Fitting a nanobody to a DUF4440 protein

A binder at this site had to cover oily, aromatic side chains while satisfying the amides and acids around them, which are costly to pull away from water. The target was a DUF4440 domain-containing protein from Actinomycetes.

Target sequence: MTTDRTDAPDAVAAEFFDRYRQALLDRDEAAVADLYAVPALILFPGQSLPVTSRTQTEQFFGSSWSQYEGVTGMTSDVRVVAATAHSVWADVTWHHDGPGEGTERFVYQLVRTDDGWRIAVLTPMDV

Starting nanobody: QVQLVESGGGLVQPGGSLRLSCAASGRIPLFPIINWVRQPPGKGLEWVSGILWYLDFKTYADSVEGRFTIIRDNDKKMVYLQMTSLKTEDTAVYYCARTNNDTGEFVYEGQGTQVTVSS

Folding the sequences together gives this model.
């Protein structure tokens, strides 16, 4: 068994976003791509971006590292808003330390897979 | 927040071409879609096209698909709208805009750029 079905949703989300935080700090697009499902969906107002391959996720994050230039640390405030044994919905606010400091907020849907938890839906939010 | 300012409008004949420019400045967030929207005379805003800043994910309104091409140049912090086969119905003030993620409303800071398609 890869995951205890009694794990609290708060612990699942906390562990997941700590892994995601570290992958971002490491500028490791392959590690980030391991944390996204295929398929996944990114929801914007009026538009939806389907994620149909791992390569798509790697290319996106590989192109975005300039946004993290000078970022030496990150923290997240994670609030679980709904959960089942197979799905955790989390409202997450990221805080970036260092030059280019900033705040970004997303709602994520995590799905349980045989290989661990993955992001299946992401919605950008205003802070 | 990212700031967006459009330019490049003008008077063209039907069937003509024109390229609009959108200059981006300020902090660019991780998932910004940069949009072109337009306001025809006496009408409300109408969405035209969008592009994700970090990936060639492009979308178009049905009325312009096949005629307009949205283009990004991240090194120059520019987004362009290449318009071809222009029609009188394309006459409008054009804005480049981001979206408020909570309300869905377009946010634009420029004064707009007038495109007039007329014989």
């Amino acid at each position: 068994m890869t995951t205890d079905r009694t794990d609290a949703p708060d612990a699942v989300a906390a562990e997941f976003f700590d892994r995601y935080r570290q992958a971002l700090l490491d500028r490791d697009e392959a590690a980030v791509a391991d944390l996204y499902a295929v398929p996944a969906l990114i929801l914007f107002p009026g538009q939806s971006l389907p994620v149909t391959s791992r390569t798509q996720t790697e290319q996106f994050f590989g192109s975005s590292w300039s946004q993290y230039e000078g970022v030496t640390g990150m923290t997240s405030d994670v609030r679980v808003v709904a959960a089942t044994a197979h799905s955790v919905w989390a409202d997450v606010t990221w805080h970036h330390d260092g030059p280019g400091e900033g705040t970004e907020r997303f709602v994520y849907q995590l799905v349980r897979t045989d290989d661990g938890w993955r992001i299946a839906v992401l919605t950008p939010m205003d802070v | 927040q990212v700031q967006l300012v459009e330019s490049g409008g003008g008077l063209v004949q039907p069937g003509g071409s024109l390229r609009l420019s959108c200059a981006a400045s300020g902090r660019i967030p991780l998932f910004p879609i940069i949009n072109w929207v337009r306001q025809p005379p006496g009408k409300g805003l109408e969405w035209v096209s969008g592009i994700l800043w970090y990936l060639d994910f492009k979308t178009y309104a049905d009325s312009v698909e096949g005629r307009f091409t949205i283009i990004r140049d991240n090194d120059k912090k520019m987004v362009y709208l290449q318009m071809t086969s222009l029609k009188t119905e394309d006459t409008a003030v054009y804005y480049c805009a981001r979206t408020n993620n909570d309300t869905g409303e377009f946010v634009y800071e420029g004064q707009g750029t007038q495109v007039t398609v007329s014989s």

Structures and outcomes alike were computed, with nothing measured in a lab. Numbering runs sequentially along each chain rather than by an antibody scheme.

At the start, binder Leu30 and Phe31 lay against a hydrophobic patch including target Phe44, Phe60, Phe61 and Phe106. Binder Asn35 and Thr59 hydrogen-bonded to target Gln47, and binder residues 100 to 102 met target Asp126. Each round, a script made swaps in the template, the best nanobody so far.

1. Thr59Ile came with Thr99Gly. Thr59 had hydrogen-bonded to target Gln47, and Thr99 had rested on target Pro45. The pair left the predicted hold far looser and was dropped. No reliable pose emerged. Isoleucine lacks a hydroxyl and glycine has no side chain to pack, so either loss could have mattered.

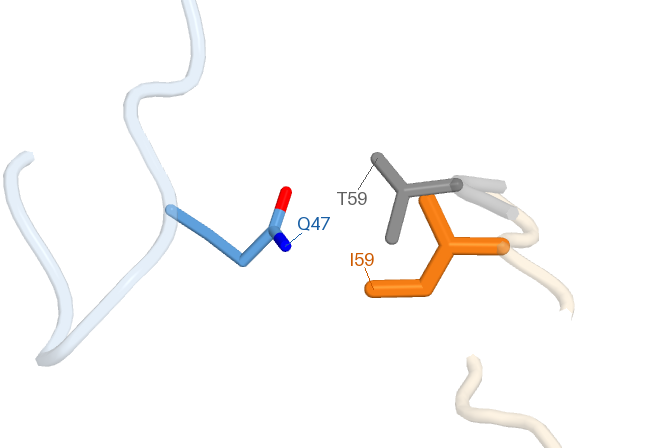
Thr59Ile beside target Gln47, with the old side chain gray, the new one orange and target residues blue. Each close-up shows one of several predicted models, with close polar atoms joined by dashes; some don't hold up in repeat predictions, and the text doesn't count them.

2. Asp102Ser replaced an acid that bonded to the backbone of target Asp126 while sitting near its negative charge. The prediction was essentially unchanged binding, so the template stayed. Serine only grazed Asp126, and binder Leu30 lost a backbone bond to target Gln67. Reduced repulsion may have offset the lost bonds.

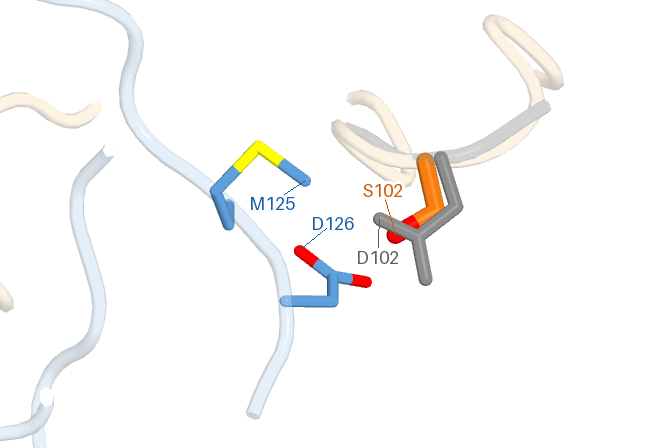
Asp102Ser with target Met125 and Asp126.

3. Arg27Gln and Leu55Glu altered light contacts, Arg27's around target Gly102 and Glu104, and Leu55's with target Gln56 and Phe60. The variant was expected to associate far less readily and was discarded. Its placement was uncertain. A charge beside Phe60 seemed a plausible cause, though neither swap was isolated.

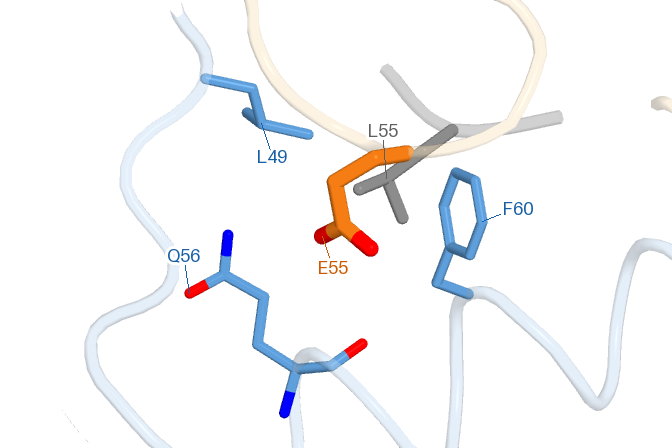
Leu55Glu with target Leu49, Gln56 and Phe60.

4. Asn101Trp replaced a residue that nestled against target Pro124 and Met125 and hydrogen-bonded to Asp126. The modelled grip became far weaker, so asparagine stayed. With no dependable pose to inspect, I inferred that the bulky ring could not fit a spot suited to a small amide.

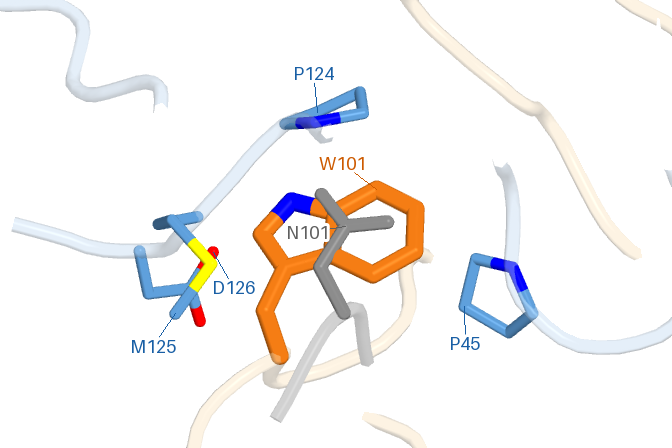
Asn101Trp with target Pro45, Pro124, Met125 and Asp126.

5. Arg27His and Asp102Leu changed the arginine skimming target Glu104 and the acid bonded to target Asp126. Predicted binding hardly moved, and neither was kept. Histidine found no steady partner, while leucine brushed target Met125 and Asp126. Neither original charge appeared essential.

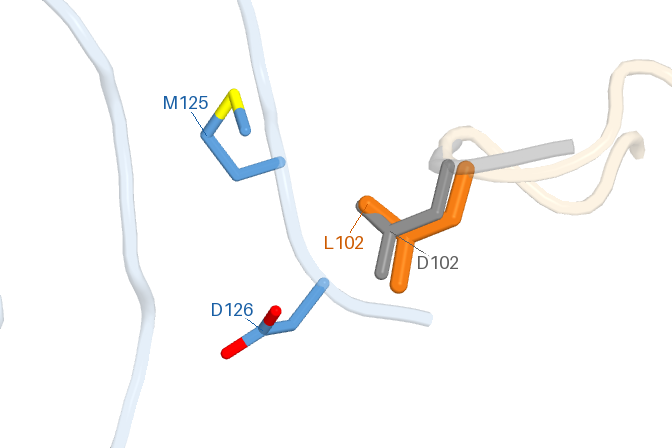
Asp102Leu with target Met125 and Asp126.

6. Leu30Met was paired with Tyr54His. Leu30 had touched target Phe60, Phe61, Gln67 and Phe106, and Tyr54 target Phe60 and Ser64. The variant was predicted to associate about as readily as the template, which stayed. Methionine lay against target Tyr68 and Phe106, while histidine kept tyrosine's contacts and added hydrogen bonds to target Ser63 and Gln67. Polar gains may have balanced lost packing.

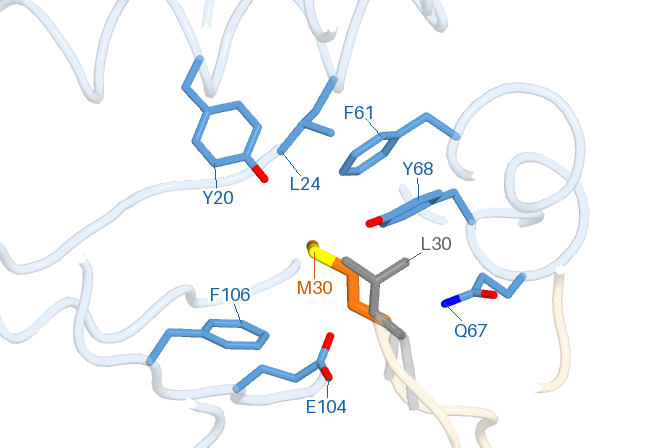
Leu30Met with target residues including Phe61, Tyr68 and Phe106.

7. Asn35Thr and Gly104Ile replaced a hydrogen-bond partner of target Gln47 and a glycine just reaching target Pro45. They left the computed hold much looser and were dropped. The complex had no trustworthy arrangement. Threonine may have been too short to reach Gln47, or isoleucine too bulky for the binder's loop.

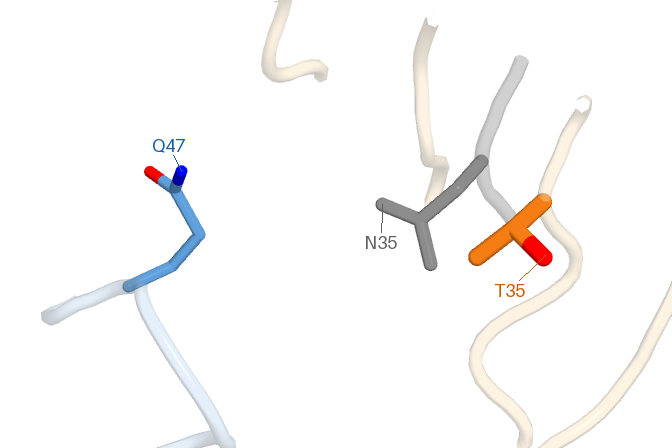
Asn35Thr with target Gln47.

8. Thr59Ser trimmed a methyl group from a residue that both leaned on and hydrogen-bonded to target Gln47. Expected binding was about the same, and threonine stayed. Serine kept the bond without the packing, suggesting that the methyl contributed little.

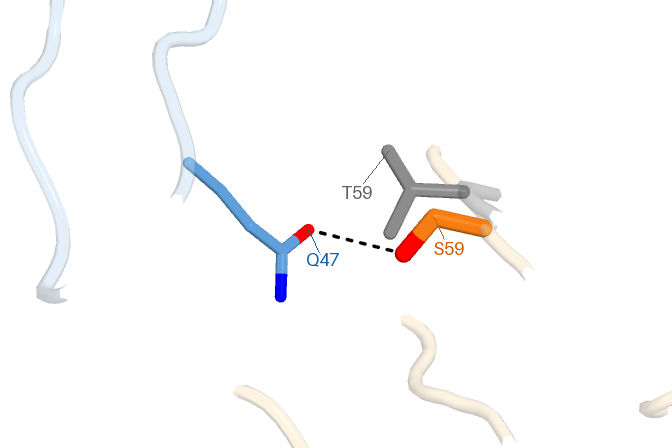
Thr59Ser with target Gln47.

9. Leu55Ala arrived with Asp102Ser. Leu55 had skimmed target Gln56 and Phe60, and Asp102 had bonded to target Asp126. This variant was predicted to associate more readily and became the template. Alanine grazed target Phe60 and serine target Val127. Binder Arg98 and Asn100 also reached Val127, and binder Asn101 traded its bonds to Asp126 for one between backbones. Since Asp102Ser alone had been neutral, removing leucine probably helped, perhaps in concert with serine.

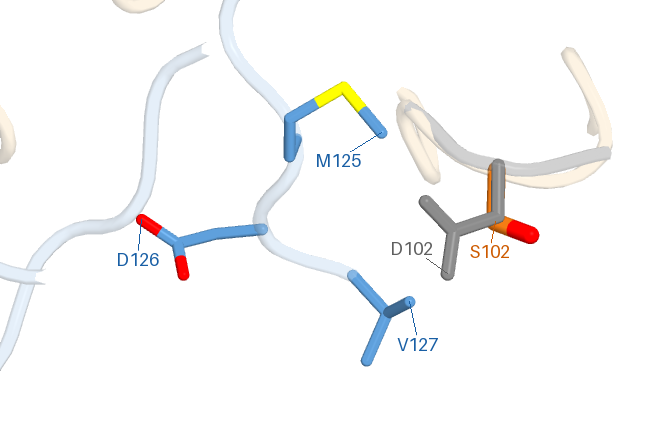
Asp102Ser with target Met125, Asp126 and Val127.

10. Phe106Leu changed a binder residue with no consistent target contact. It tightened the modelled hold and was carried forward. Leucine made no steady contact either, but binder Arg27, Phe31 and Tyr54 gained contacts with target Gly102, Pro124 and Ser63, respectively, while others lapsed. The contacts offered no direct explanation, though the binder's loops may have resettled.

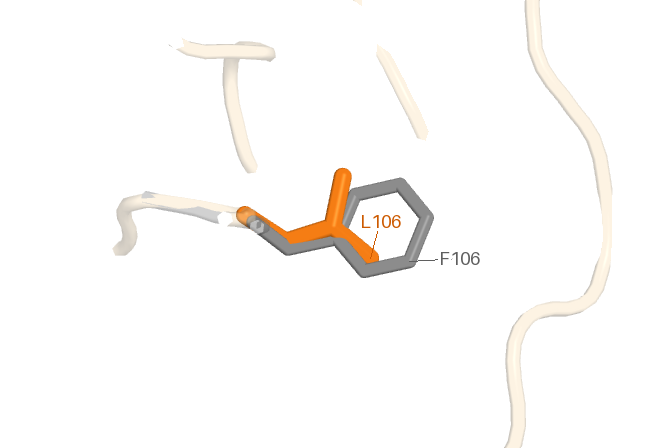
Binder Phe106Leu, with no target residue close enough to draw.

11. Ala55Leu and Ser102Asn replaced an alanine now resting on target Phe60 and a serine now bonded to the backbone of target Asp126. The prediction was weaker binding, so both were dropped. Yet leucine touched target Leu49 and Phe60, and asparagine kept the bond and added packing. These contacts did not explain the decline.

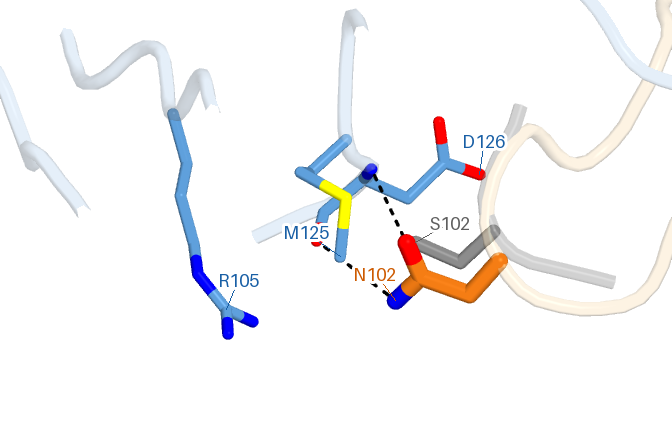
Ser102Asn with target Arg105, Met125 and Asp126.

12. Thr59Ser was combined with Arg98Tyr. Thr59 by now only brushed target Gln47, while Arg98 formed a salt bridge with target Asp126. The variant was expected to associate far less readily and was discarded. No clear pose formed. Because Thr59Ser had been tolerated on an earlier template, losing arginine was the likelier cause.

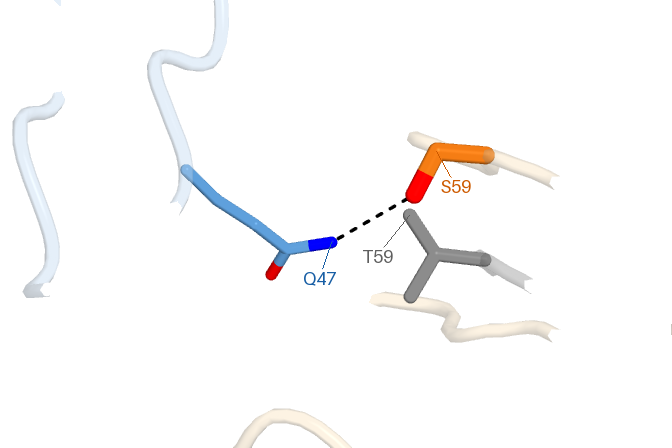
Thr59Ser with target Gln47.

13. Tyr54His came with Asn100Glu. Tyr54 had lain along target Phe60, Ser63, Ser64 and Gln67, and Asn100 had hydrogen-bonded to target Asp126. The predicted hold loosened sharply, and the template stayed. The binder could not be placed reliably. Histidine had been tolerated in round 6, so I suspected repulsion between the new glutamate and Asp126.

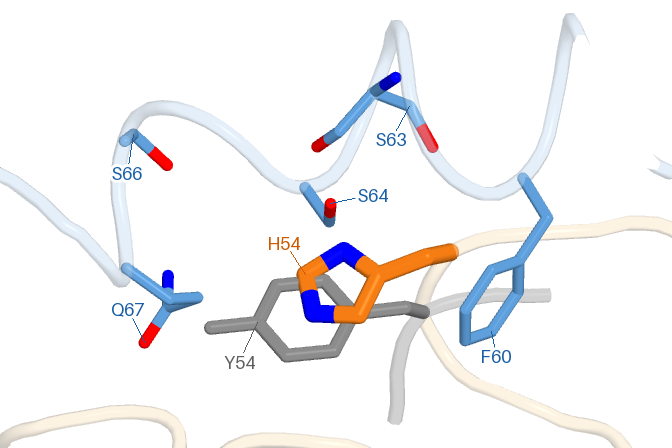
Tyr54His with target Phe60, Ser63, Ser64, Ser66 and Gln67.

14. Leu30Pro replaced a leucine that sat against target Phe60, Phe61 and Phe106 and bonded through its backbone to target Glu104. Computed binding was far weaker, so leucine stayed. There was no credible pose. Unlike the methionine tolerated earlier, proline lacks an amide hydrogen and constrains the backbone, which probably disrupted both bond and packing.

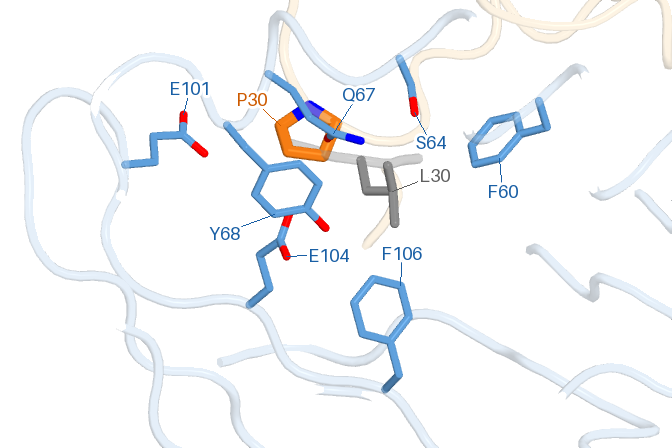
Leu30Pro with target residues including Phe60, Glu104 and Phe106.

15. Glu105Lys reversed the charge of a binder residue with no regular target partner. The variant was predicted to associate about as readily as the template and was not kept. Lysine found no partner either, presumably leaving the charge with little to act on.

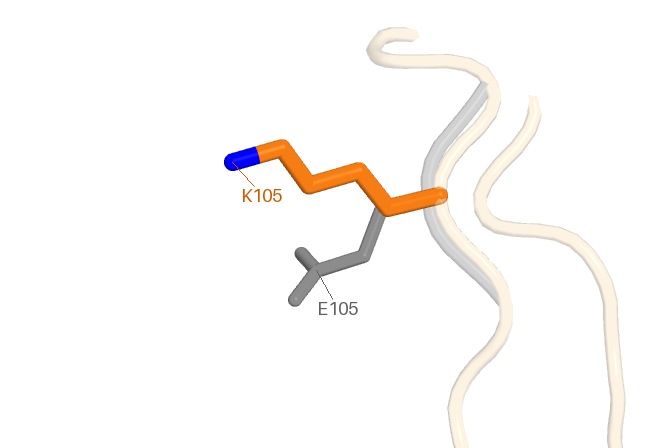
Binder Glu105Lys, with no target residue near enough to show.

16. Pro29Leu replaced a proline lightly touching target Gln67 and Glu104. It left the modelled hold looser and was dropped. Leucine pressed against Glu104, and binder Leu30 regained contacts with Gln67, so lost contacts were no explanation. Proline's stiffness may have helped shape the loop.

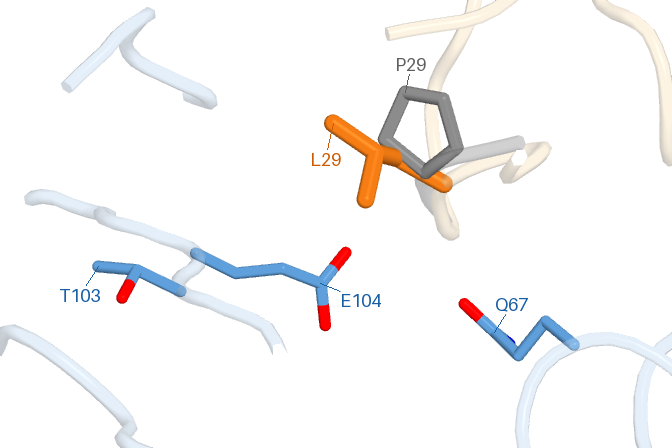
Pro29Leu with target Gln67, Thr103 and Glu104.

17. Ala55Met lengthened a side chain that rested on target Phe60. The prediction was stronger binding, and the swap was kept. Methionine spanned target Leu49, Gln56 and Phe60, while binder Arg27 bonded to the backbone of target Gly100 and binder Pro29 settled against target Glu104. A flexible, unbranched chain probably fitted this surface better than branched leucine and filled more of it than alanine.

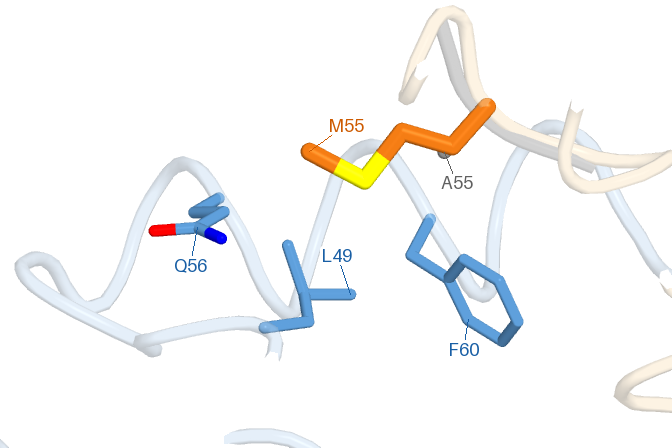
Ala55Met with target Leu49, Gln56 and Phe60.

The best design came from round 17 and carried Leu55Met, Asp102Ser and Phe106Leu. Its interface was confidently modelled, and its predicted binding was far better than the starting nanobody's.

Final nanobody: QVQLVESGGGLVQPGGSLRLSCAASGRIPLFPIINWVRQPPGKGLEWVSGILWYMDFKTYADSVEGRFTIIRDNDKKMVYLQMTSLKTEDTAVYYCARTNNSTGELVYEGQGTQVTVSS

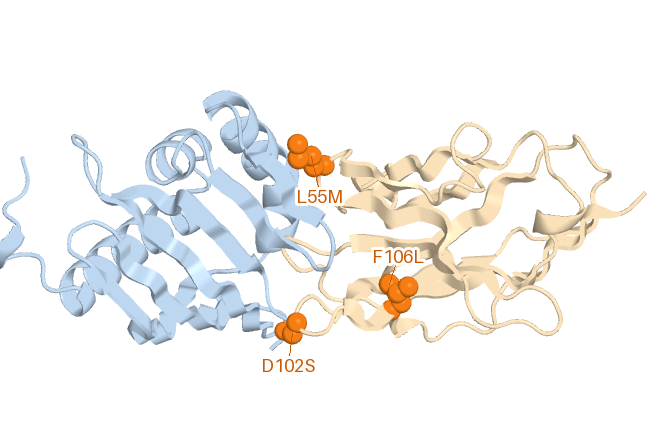
The final complex, with the target pale blue, the binder pale orange and side chains that differ from the start as orange spheres.

The predictions favored hydrophobic cover for the target's aromatic patch, supplied by binder Leu30, Phe31, Ile33, Leu52, Tyr54 and Phe57, though only positions 30 and 54 of these were varied. Methionine at binder position 55 extended that cover. Proline at binder position 29 and leucine at 106 were also preferred, perhaps for their effects on loop shape.

Around target Asp126, the predictions favored a positive charge at binder position 98 and small neutral amides at 100 and 101, while 102 accepted several kinds of side chain. The clearest things to avoid in the binder were proline at 30 and tryptophan at 101. Paired swaps raised less certain warnings against acids at 55 or 100, bulk at 104, and giving up Asn35, Arg98, Thr99 or the hydroxyl at 59.